# A minibinder for a CHAD domain-containing protein from Poribacteria bacterium

Target sequence: METIELKIKGISPDETLESCARQIIVRYFQQMISYKEGAKDGTDIEFVHDMRVASRRLRAAMDNFADCFRERPFKKYYKKIKAITRTMGAVRDLDVLIARFQREEDTLSAVEQTDIHRLIERLQHEREVARKPMLTLFAELEESDFEKEFMEFFSEREFDV

Starting binder sequence: DSDDDDDDPEEEARRIINALRIAFAYFLLSNDLDDAQIDEASRLLQSAMEQVIEAARRASERQ

Predicted structure:
Amino acid sequence: METIELKIKGISPDETLESCARQIIVRYFQQMISYKEGAKDGTDIEFVHDMRVASRRLRAAMDNFADCFRERPFKKYYKKIKAITRTMGAVRDLDVLIARFQREEDTLSAVEQTDIHRLIERLQHEREVARKPMLTLFAELEESDFEKEFMEFFSEREFDV
Amino acid sequence: DSDDDDDDPEEEARRIINALRIAFAYFLLSNDLDDAQIDEASRLLQSAMEQVIEAARRASERQ
């Protein structure tokens, strides 16, 4: 007889709310960060999309568990994650718009295709402009050791009194 | 942290709300949600917590 067990690592009925909050937040943060290098590279638009979605999931978890943590440091980290979401949102919005015009291109007359090609080129330039705030933010986070500090704050219970 | 907590409708509500928050976290980890789905799930969690609070209020009034 085979039994299928589905459990999320580190979450069980017996864990405290704070312990669950820490594990979820760390899990989502690591997932978000795992997309960062692909987002920096920029050749595969799915990395920005995936990182933005992961940052939204992280923020939803942080919102739900905010009362488990000291307010001032928690708010500092939350604002950084929110800034990440915002900078990637600008790039993602342009990617969505460009992809839409690229899909419609094949159904248009030659004159309309020329006009759409021009529009797509302008949007691609705007996309590269929108990437600069995102890349600046990533560089700032790397320079400040943000990942290490985030992990230390949310995983700190390992060094119990 | 005593017998009052076991019978108190408000303490029971707090336990239920914490269970809902944990279940919400599990749901987020188990599914690939887009922005709209994350927002909808969050609204549903808030609604469920509000209903639990109201039920506790009514139970306290009967006592």

All the structures and outcomes here are computed predictions, and none comes from an experiment.

## The binder's two helices

Q: The starting design is our first reference, meaning the best design so far. Its L45, in helix 2, only grazes target N64. How would L45S change the predicted interaction?

A: It would weaken it, and the reference stays. The variant cannot be placed on the target with confidence. So light a contact hardly explains this, though serine may support the helix less well than leucine.

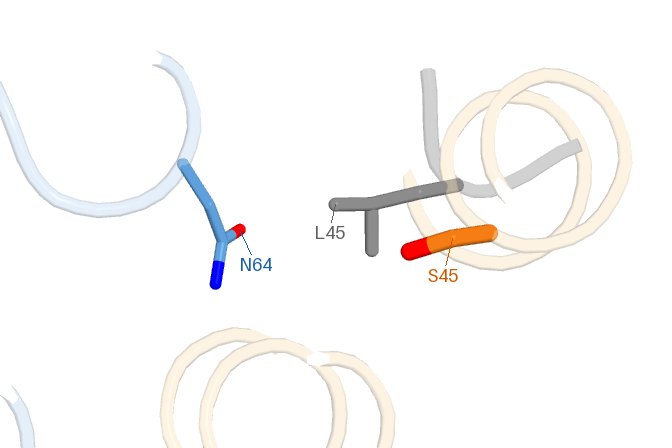
L45S beside target N64, with the old side chain gray, the new one orange and target residues blue. In every panel, a dashed line is a polar contact in that particular model; some don't hold up in repeat predictions, and the text doesn't count them.

Q: Binder D39, in helix 2, forms a salt bridge with target R56. Is predicted binding tighter or looser after D39E?

A: Looser, so D39 stays. No reliable pose emerges. Glutamate keeps the charge but is one carbon longer, which may spoil the geometry of the pair.

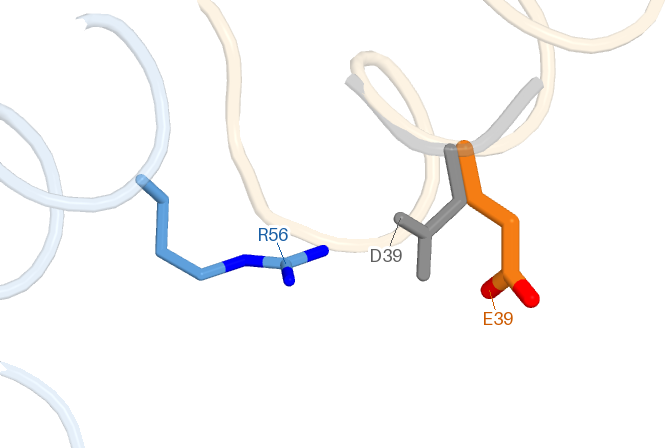
D39E near target R56, with the variant laid onto the earlier pose.

Q: Binder I22, in helix 1, rests against target L17 and C20. Briefly, what does I22F do to modelled binding?

A: It impairs it, and I22 stays. The pose is again uncertain. Phenylalanine is also hydrophobic, but its rigid ring may be too bulky for this patch.

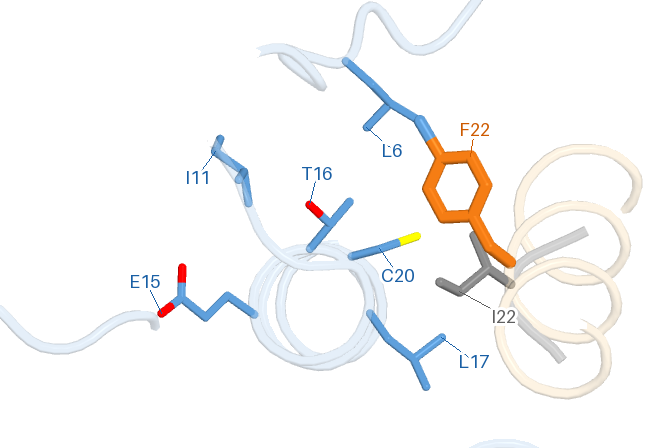
I22F with nearby target residues, including I11, L17 and C20.

## The connecting loop and its flanks

Q: Binder N31, in the loop, has a backbone hydrogen bond with target R57. How would you characterise the predicted effect of N31Y?

A: Neutral: binding is about the same, and the mutation is not kept. Tyrosine only brushes R57, suggesting that the lost bond matters little.

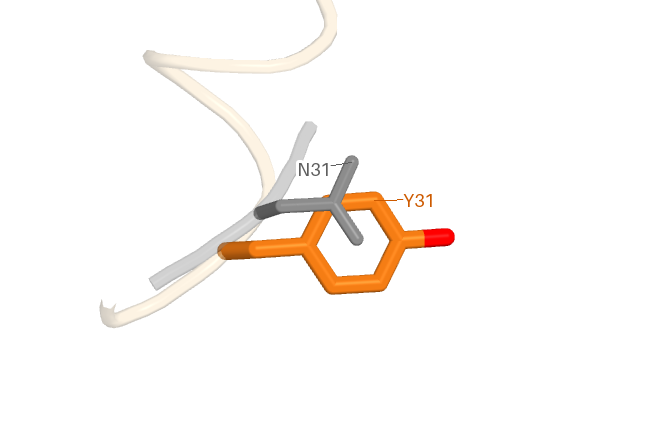
N31Y, with no target residue near enough to draw.

Q: Binder I38, in helix 2, lies against target R56 and R57. How would I38F change the modelled interaction?

A: It would strengthen it, and this variant becomes the reference. F38 packs against target Y28, R57 and A60, where a broad ring probably covers more surface than isoleucine can. The pose shifts too. Binder L28 gains target I24, and binder L29 gains target Q23 and a backbone hydrogen bond with target R27. Binder R21 and F24 lose their packing on target N64, and R21 also loses a backbone bond to it.

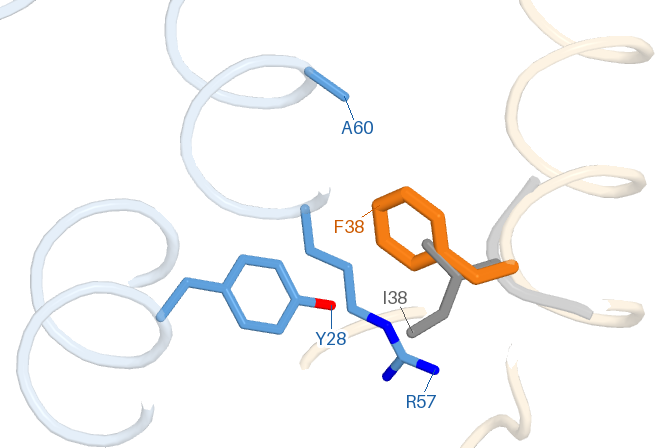
I38F among target Y28, R57 and A60, with the old binder laid onto the new pose.

Q: Binder D34, in the loop, now has a backbone hydrogen bond with target R57. Tighter or looser predicted binding after D34N?

A: Neither, really, so D34 stays. Asparagine makes the same bond, which apparently needs no negative charge at this position.

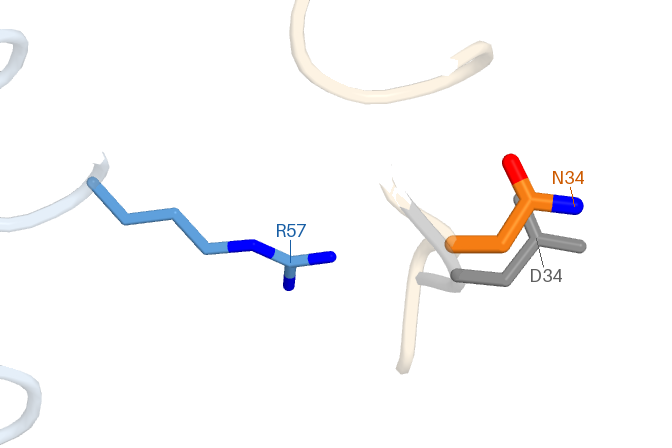
D34N beside target R57.

Q: Neighbouring binder L33 also has a backbone hydrogen bond with target R57. In brief, what is expected of L33Y?

A: It impairs predicted binding and is dropped. Tyrosine hydrogen-bonds to target Y28 and packs on R57, but the backbone bonds from binder positions 33 and 34 disappear. Binder I22 also loses target L17, and binder L29 loses target Q23. The new contacts seem to cost the loop its fit.

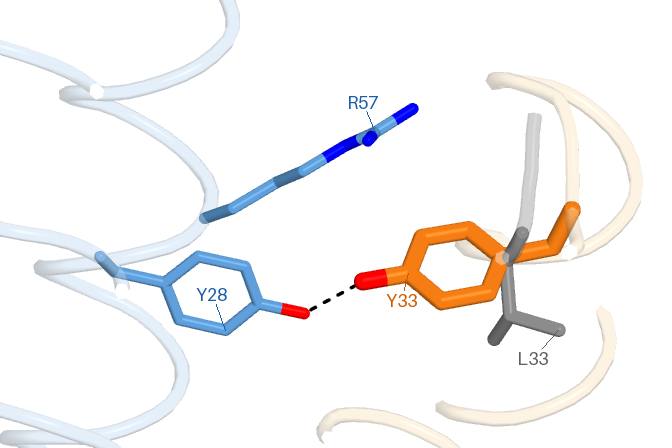
L33Y beside target Y28 and R57.

Q: Binder L33 thus remains, backbone-bonded to target R57. Characterise the computed effect of L33M.

A: Unfavourable: binding suffers, and the reference stands. Methionine makes only faint contact with R57, and binder D35 comes off target V53. Hydrophobicity alone seems insufficient, perhaps because leucine's branched shape positions the loop.

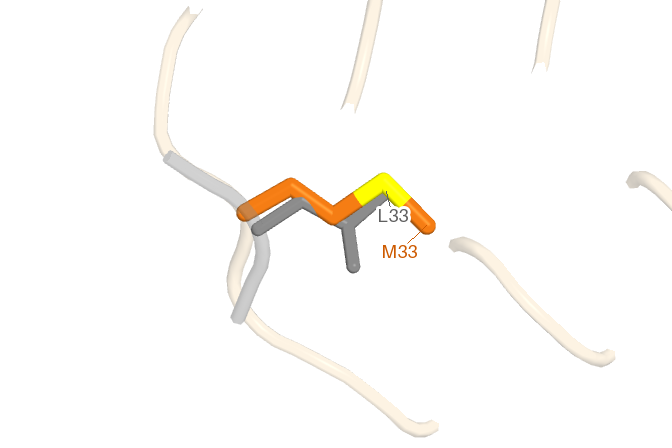
L33M, with the old binder laid onto the new pose and no target residue in range.

Q: Binder L28, in helix 1, packs against target I24 and Y28. How would L28A change the predicted interaction?

A: It would strengthen it, giving a new reference that carries I38F and L28A. Alanine scarcely reaches either residue. The pose shifts, binder Y26 trades target I11 for C20, and binder L29 loses its backbone bond with target R27. The contacts offer no clear explanation, but a smaller side chain may let the helix settle more comfortably.

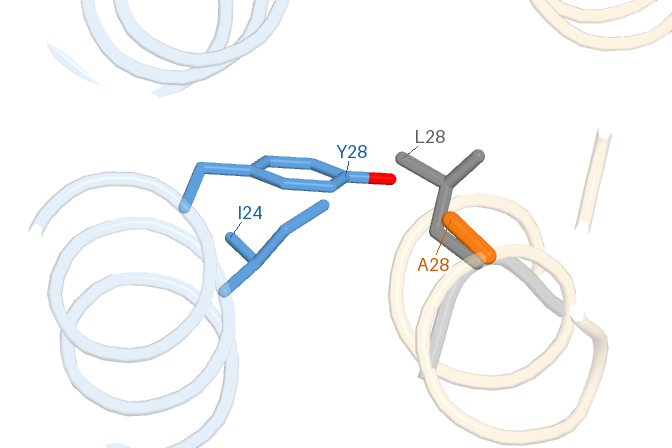
L28A beside target I24 and Y28, with the old binder laid onto the new pose.

Q: Binder L33 keeps its backbone bond with target R57 in this reference. Is modelled binding tighter or looser after L33E?

A: Looser, so leucine stays. Despite its opposite charge, glutamate merely skims R57. The pose moves and binder Y26 leaves target C20. All three replacements lose the backbone bond, supporting the idea that leucine holds the loop in place.

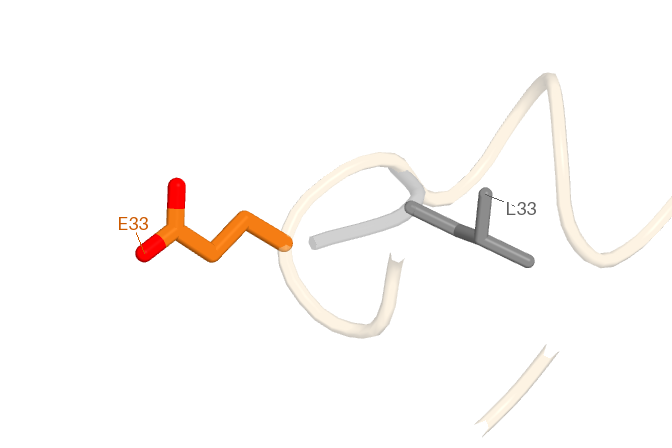
L33E, with the old binder laid onto the new pose and no target residue in range.

## Along the helices

Q: Binder L20, in helix 1, has no lasting contact with the target. Briefly, L20N and predicted binding?

A: It impairs it severely and is discarded. Asparagine makes no steady contact either, and binder N18 loses target L17. That seems too little to explain the drop. Leucine may stabilise the binder's own fold, whereas asparagine is polar and a poor helix former.

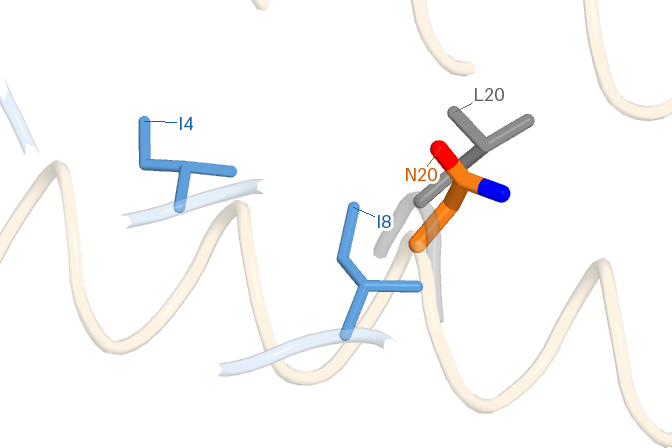
L20N with target I4 and I8.

Q: Binder R62, near the end of helix 2, also lacks a steady target contact. Characterise the predicted effect of R62N.

A: Neutral: binding is essentially unaltered, and R62 stays. Asparagine remains out of contact, while binder Y26 swaps target C20 for I8 and I11. The helix end probably matters little to the fold or the interface.

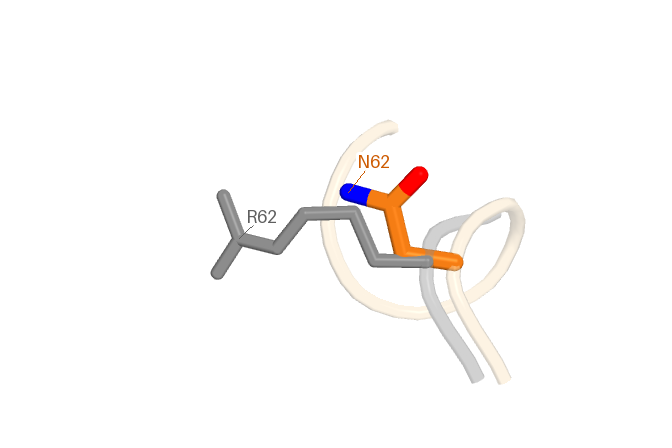
R62N, with the old binder laid onto the new pose and no target residue in range.

Q: Binder R21, in helix 1, packs on target L17 and F65, hydrogen-bonds to the backbone of target N64 and forms a salt bridge with target D67. How would R21K change the modelled interaction?

A: It likely wouldn't change it, and the reference stays. Lysine loses the salt bridge, keeps the other contacts and adds packing on N64. Binder Y26 moves from target C20 to I11, and binder L29 regains its backbone bond with target R27. Gains and losses may simply cancel.

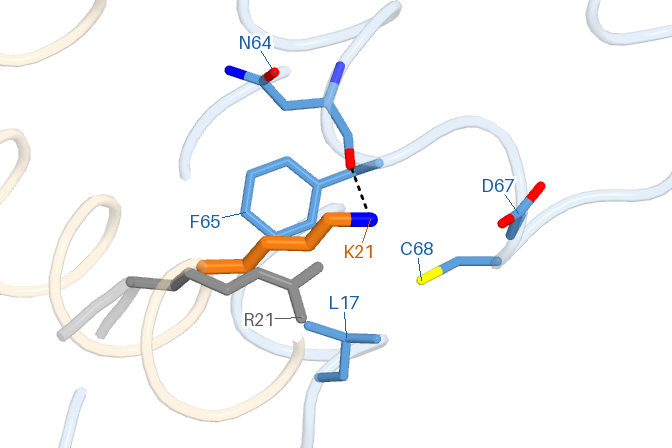
R21K among target L17, N64, F65 and D67.

Q: Binder N18, in helix 1, leans on target L17. Tighter or looser predicted binding after N18D?

A: Neither, really, and N18 stays. Aspartate touches L17 only lightly, so this contact probably contributes little.

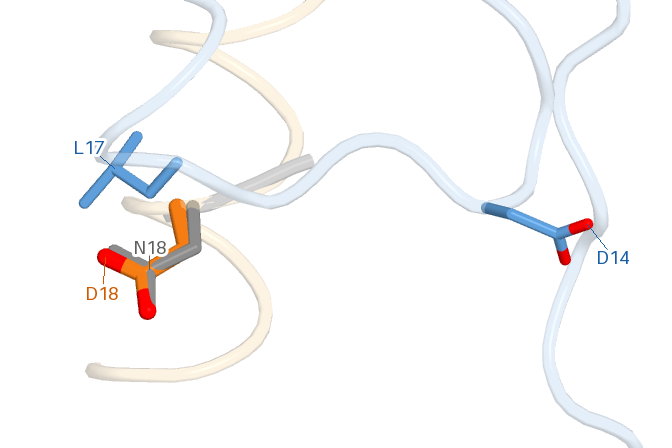
N18D near target D14 and L17.

## Facing target N64 and I24

Q: Binder S42, in helix 2, makes no steady target contact. In short, what does S42N do to computed binding?

A: It improves it, joining I38F and L28A in the reference. N42 hydrogen-bonds to target N64, although binder Y26 loses target C20. The longer amide side chain probably reaches a polar partner that serine cannot.

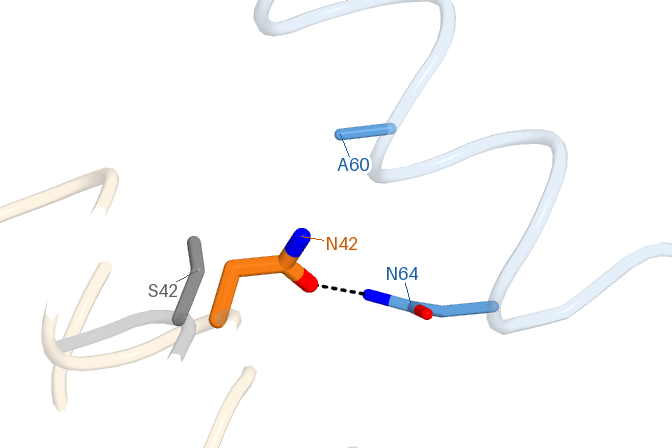
S42N beside target A60 and N64.

Q: Binder L29, in helix 1, packs against target I11, Q23, I24 and R27, and has a backbone hydrogen bond with R27. Characterise the predicted effect of L29G.

A: Unfavourable: binding suffers, so L29 stays. Glycine keeps the backbone bond but none of the packing. Binder A25 gains contact with target I24, apparently too little to replace the surface that leucine buries.

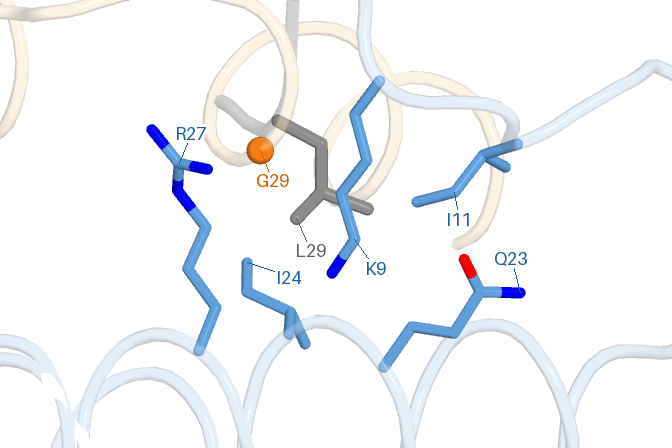
L29G with target residues including I11, Q23, I24 and R27.

Q: With N42 in place, binder R21 still contacts target L17, F65, D67 and the backbone of N64. How would R21K change the predicted interaction now?

A: It would strengthen it, and K21 enters the reference. As before, lysine gives up the D67 salt bridge, packs on N64 and retains the rest. The background differs only by S42N, so K21 and N42 may cooperate around target N64, though the contacts do not establish this.

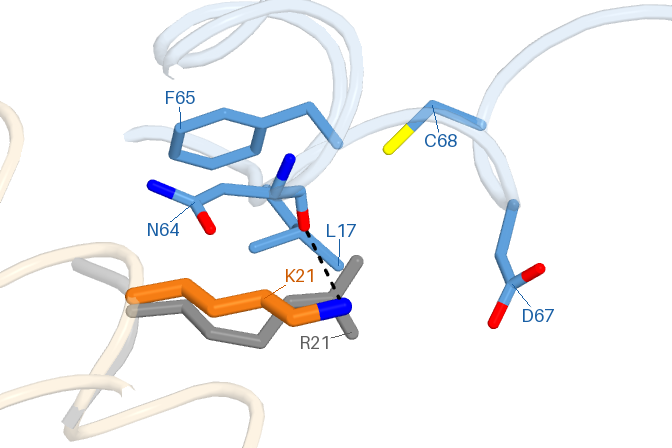
R21K in the N42 background, among target L17, N64, F65 and D67.

Q: Binder K21 packs on target L17, N64 and F65 and hydrogen-bonds to the N64 backbone. Is modelled binding tighter or looser after K21H?

A: Much looser, so K21 stays. Histidine keeps the same partners, and only binder N18's contact with target L17 is lost, leaving the large drop unexplained by contacts. The site may prefer a long, flexible, positive side chain to a short, mostly neutral ring.

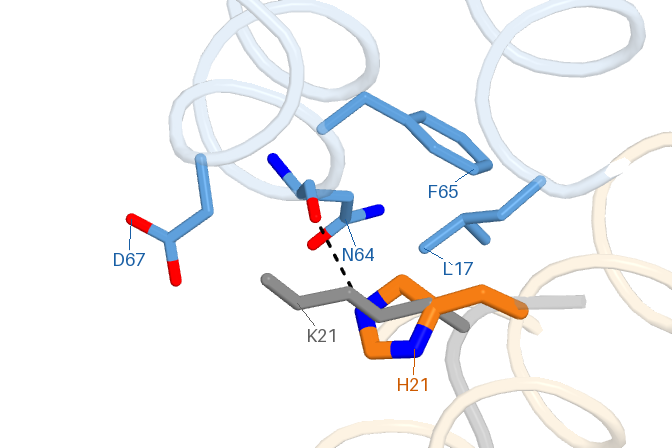
K21H among target L17, N64, F65 and D67.

Q: Binder A25, in helix 1, nestles against target I24 and F65. Briefly, A25G and predicted binding?

A: It impairs it severely and is not kept. Glycine trades that packing for a backbone hydrogen bond with target Y28, and the pose shifts. Binder Y26 gains target Q23 and I24, and binder L29 gains target Y28. However, binder K21, F24 and F38 lose target L17, I24 and Y28, respectively. Alanine's methyl probably both seats and stiffens the helix.

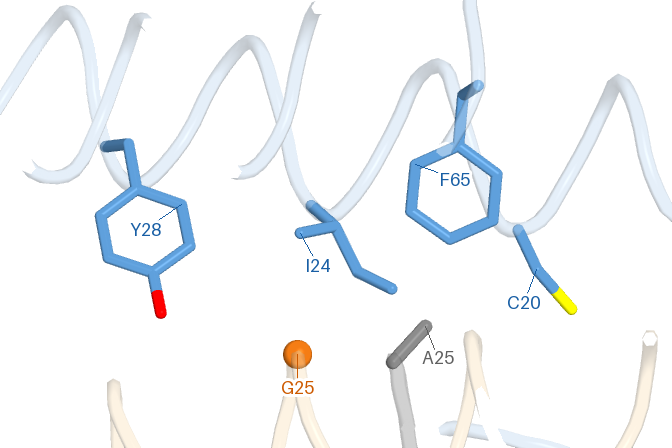
A25G among target C20, I24, Y28 and F65.

## The whole interface

The best design carries R21K, L28A, I38F and S42N. It is predicted to bind far better than the starting design, with a confidently modelled interface.

Final binder sequence: DSDDDDDDPEEEARRIINALKIAFAYFALSNDLDDAQFDEANRLLQSAMEQVIEAARRASERQ

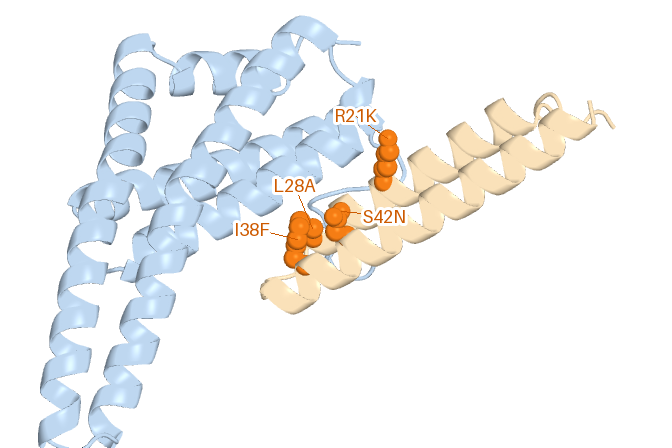
The final complex, with the target pale blue, the binder pale orange and the mutated side chains as orange spheres.

The predictions favour closely fitted hydrophobic side chains along binder helix 1: isoleucine at 22 against target L17 and C20, alanine at 25 against target I24 and F65, and leucine at 29 against target I11, Q23, I24 and R27. Binder position 28 does better small. On helix 2, an aromatic ring at 38 suits target Y28, R57 and A60.

Around target N64, they favour asparagine at binder position 42 together with lysine at 21, while binder L45 packs there and Q46 adds a hydrogen bond. Target R57 is held by backbone bonds from binder L33 and D34 and a salt bridge from binder D35.

The changes the predictions disfavour in the binder are glycine at 25 or 29, phenylalanine at 22, histidine at 21, glutamate at 39, and tyrosine, methionine or glutamate at 33. Small polar replacements for binder L20 and L45 are also best avoided, even though those leucines make little direct contact with the target.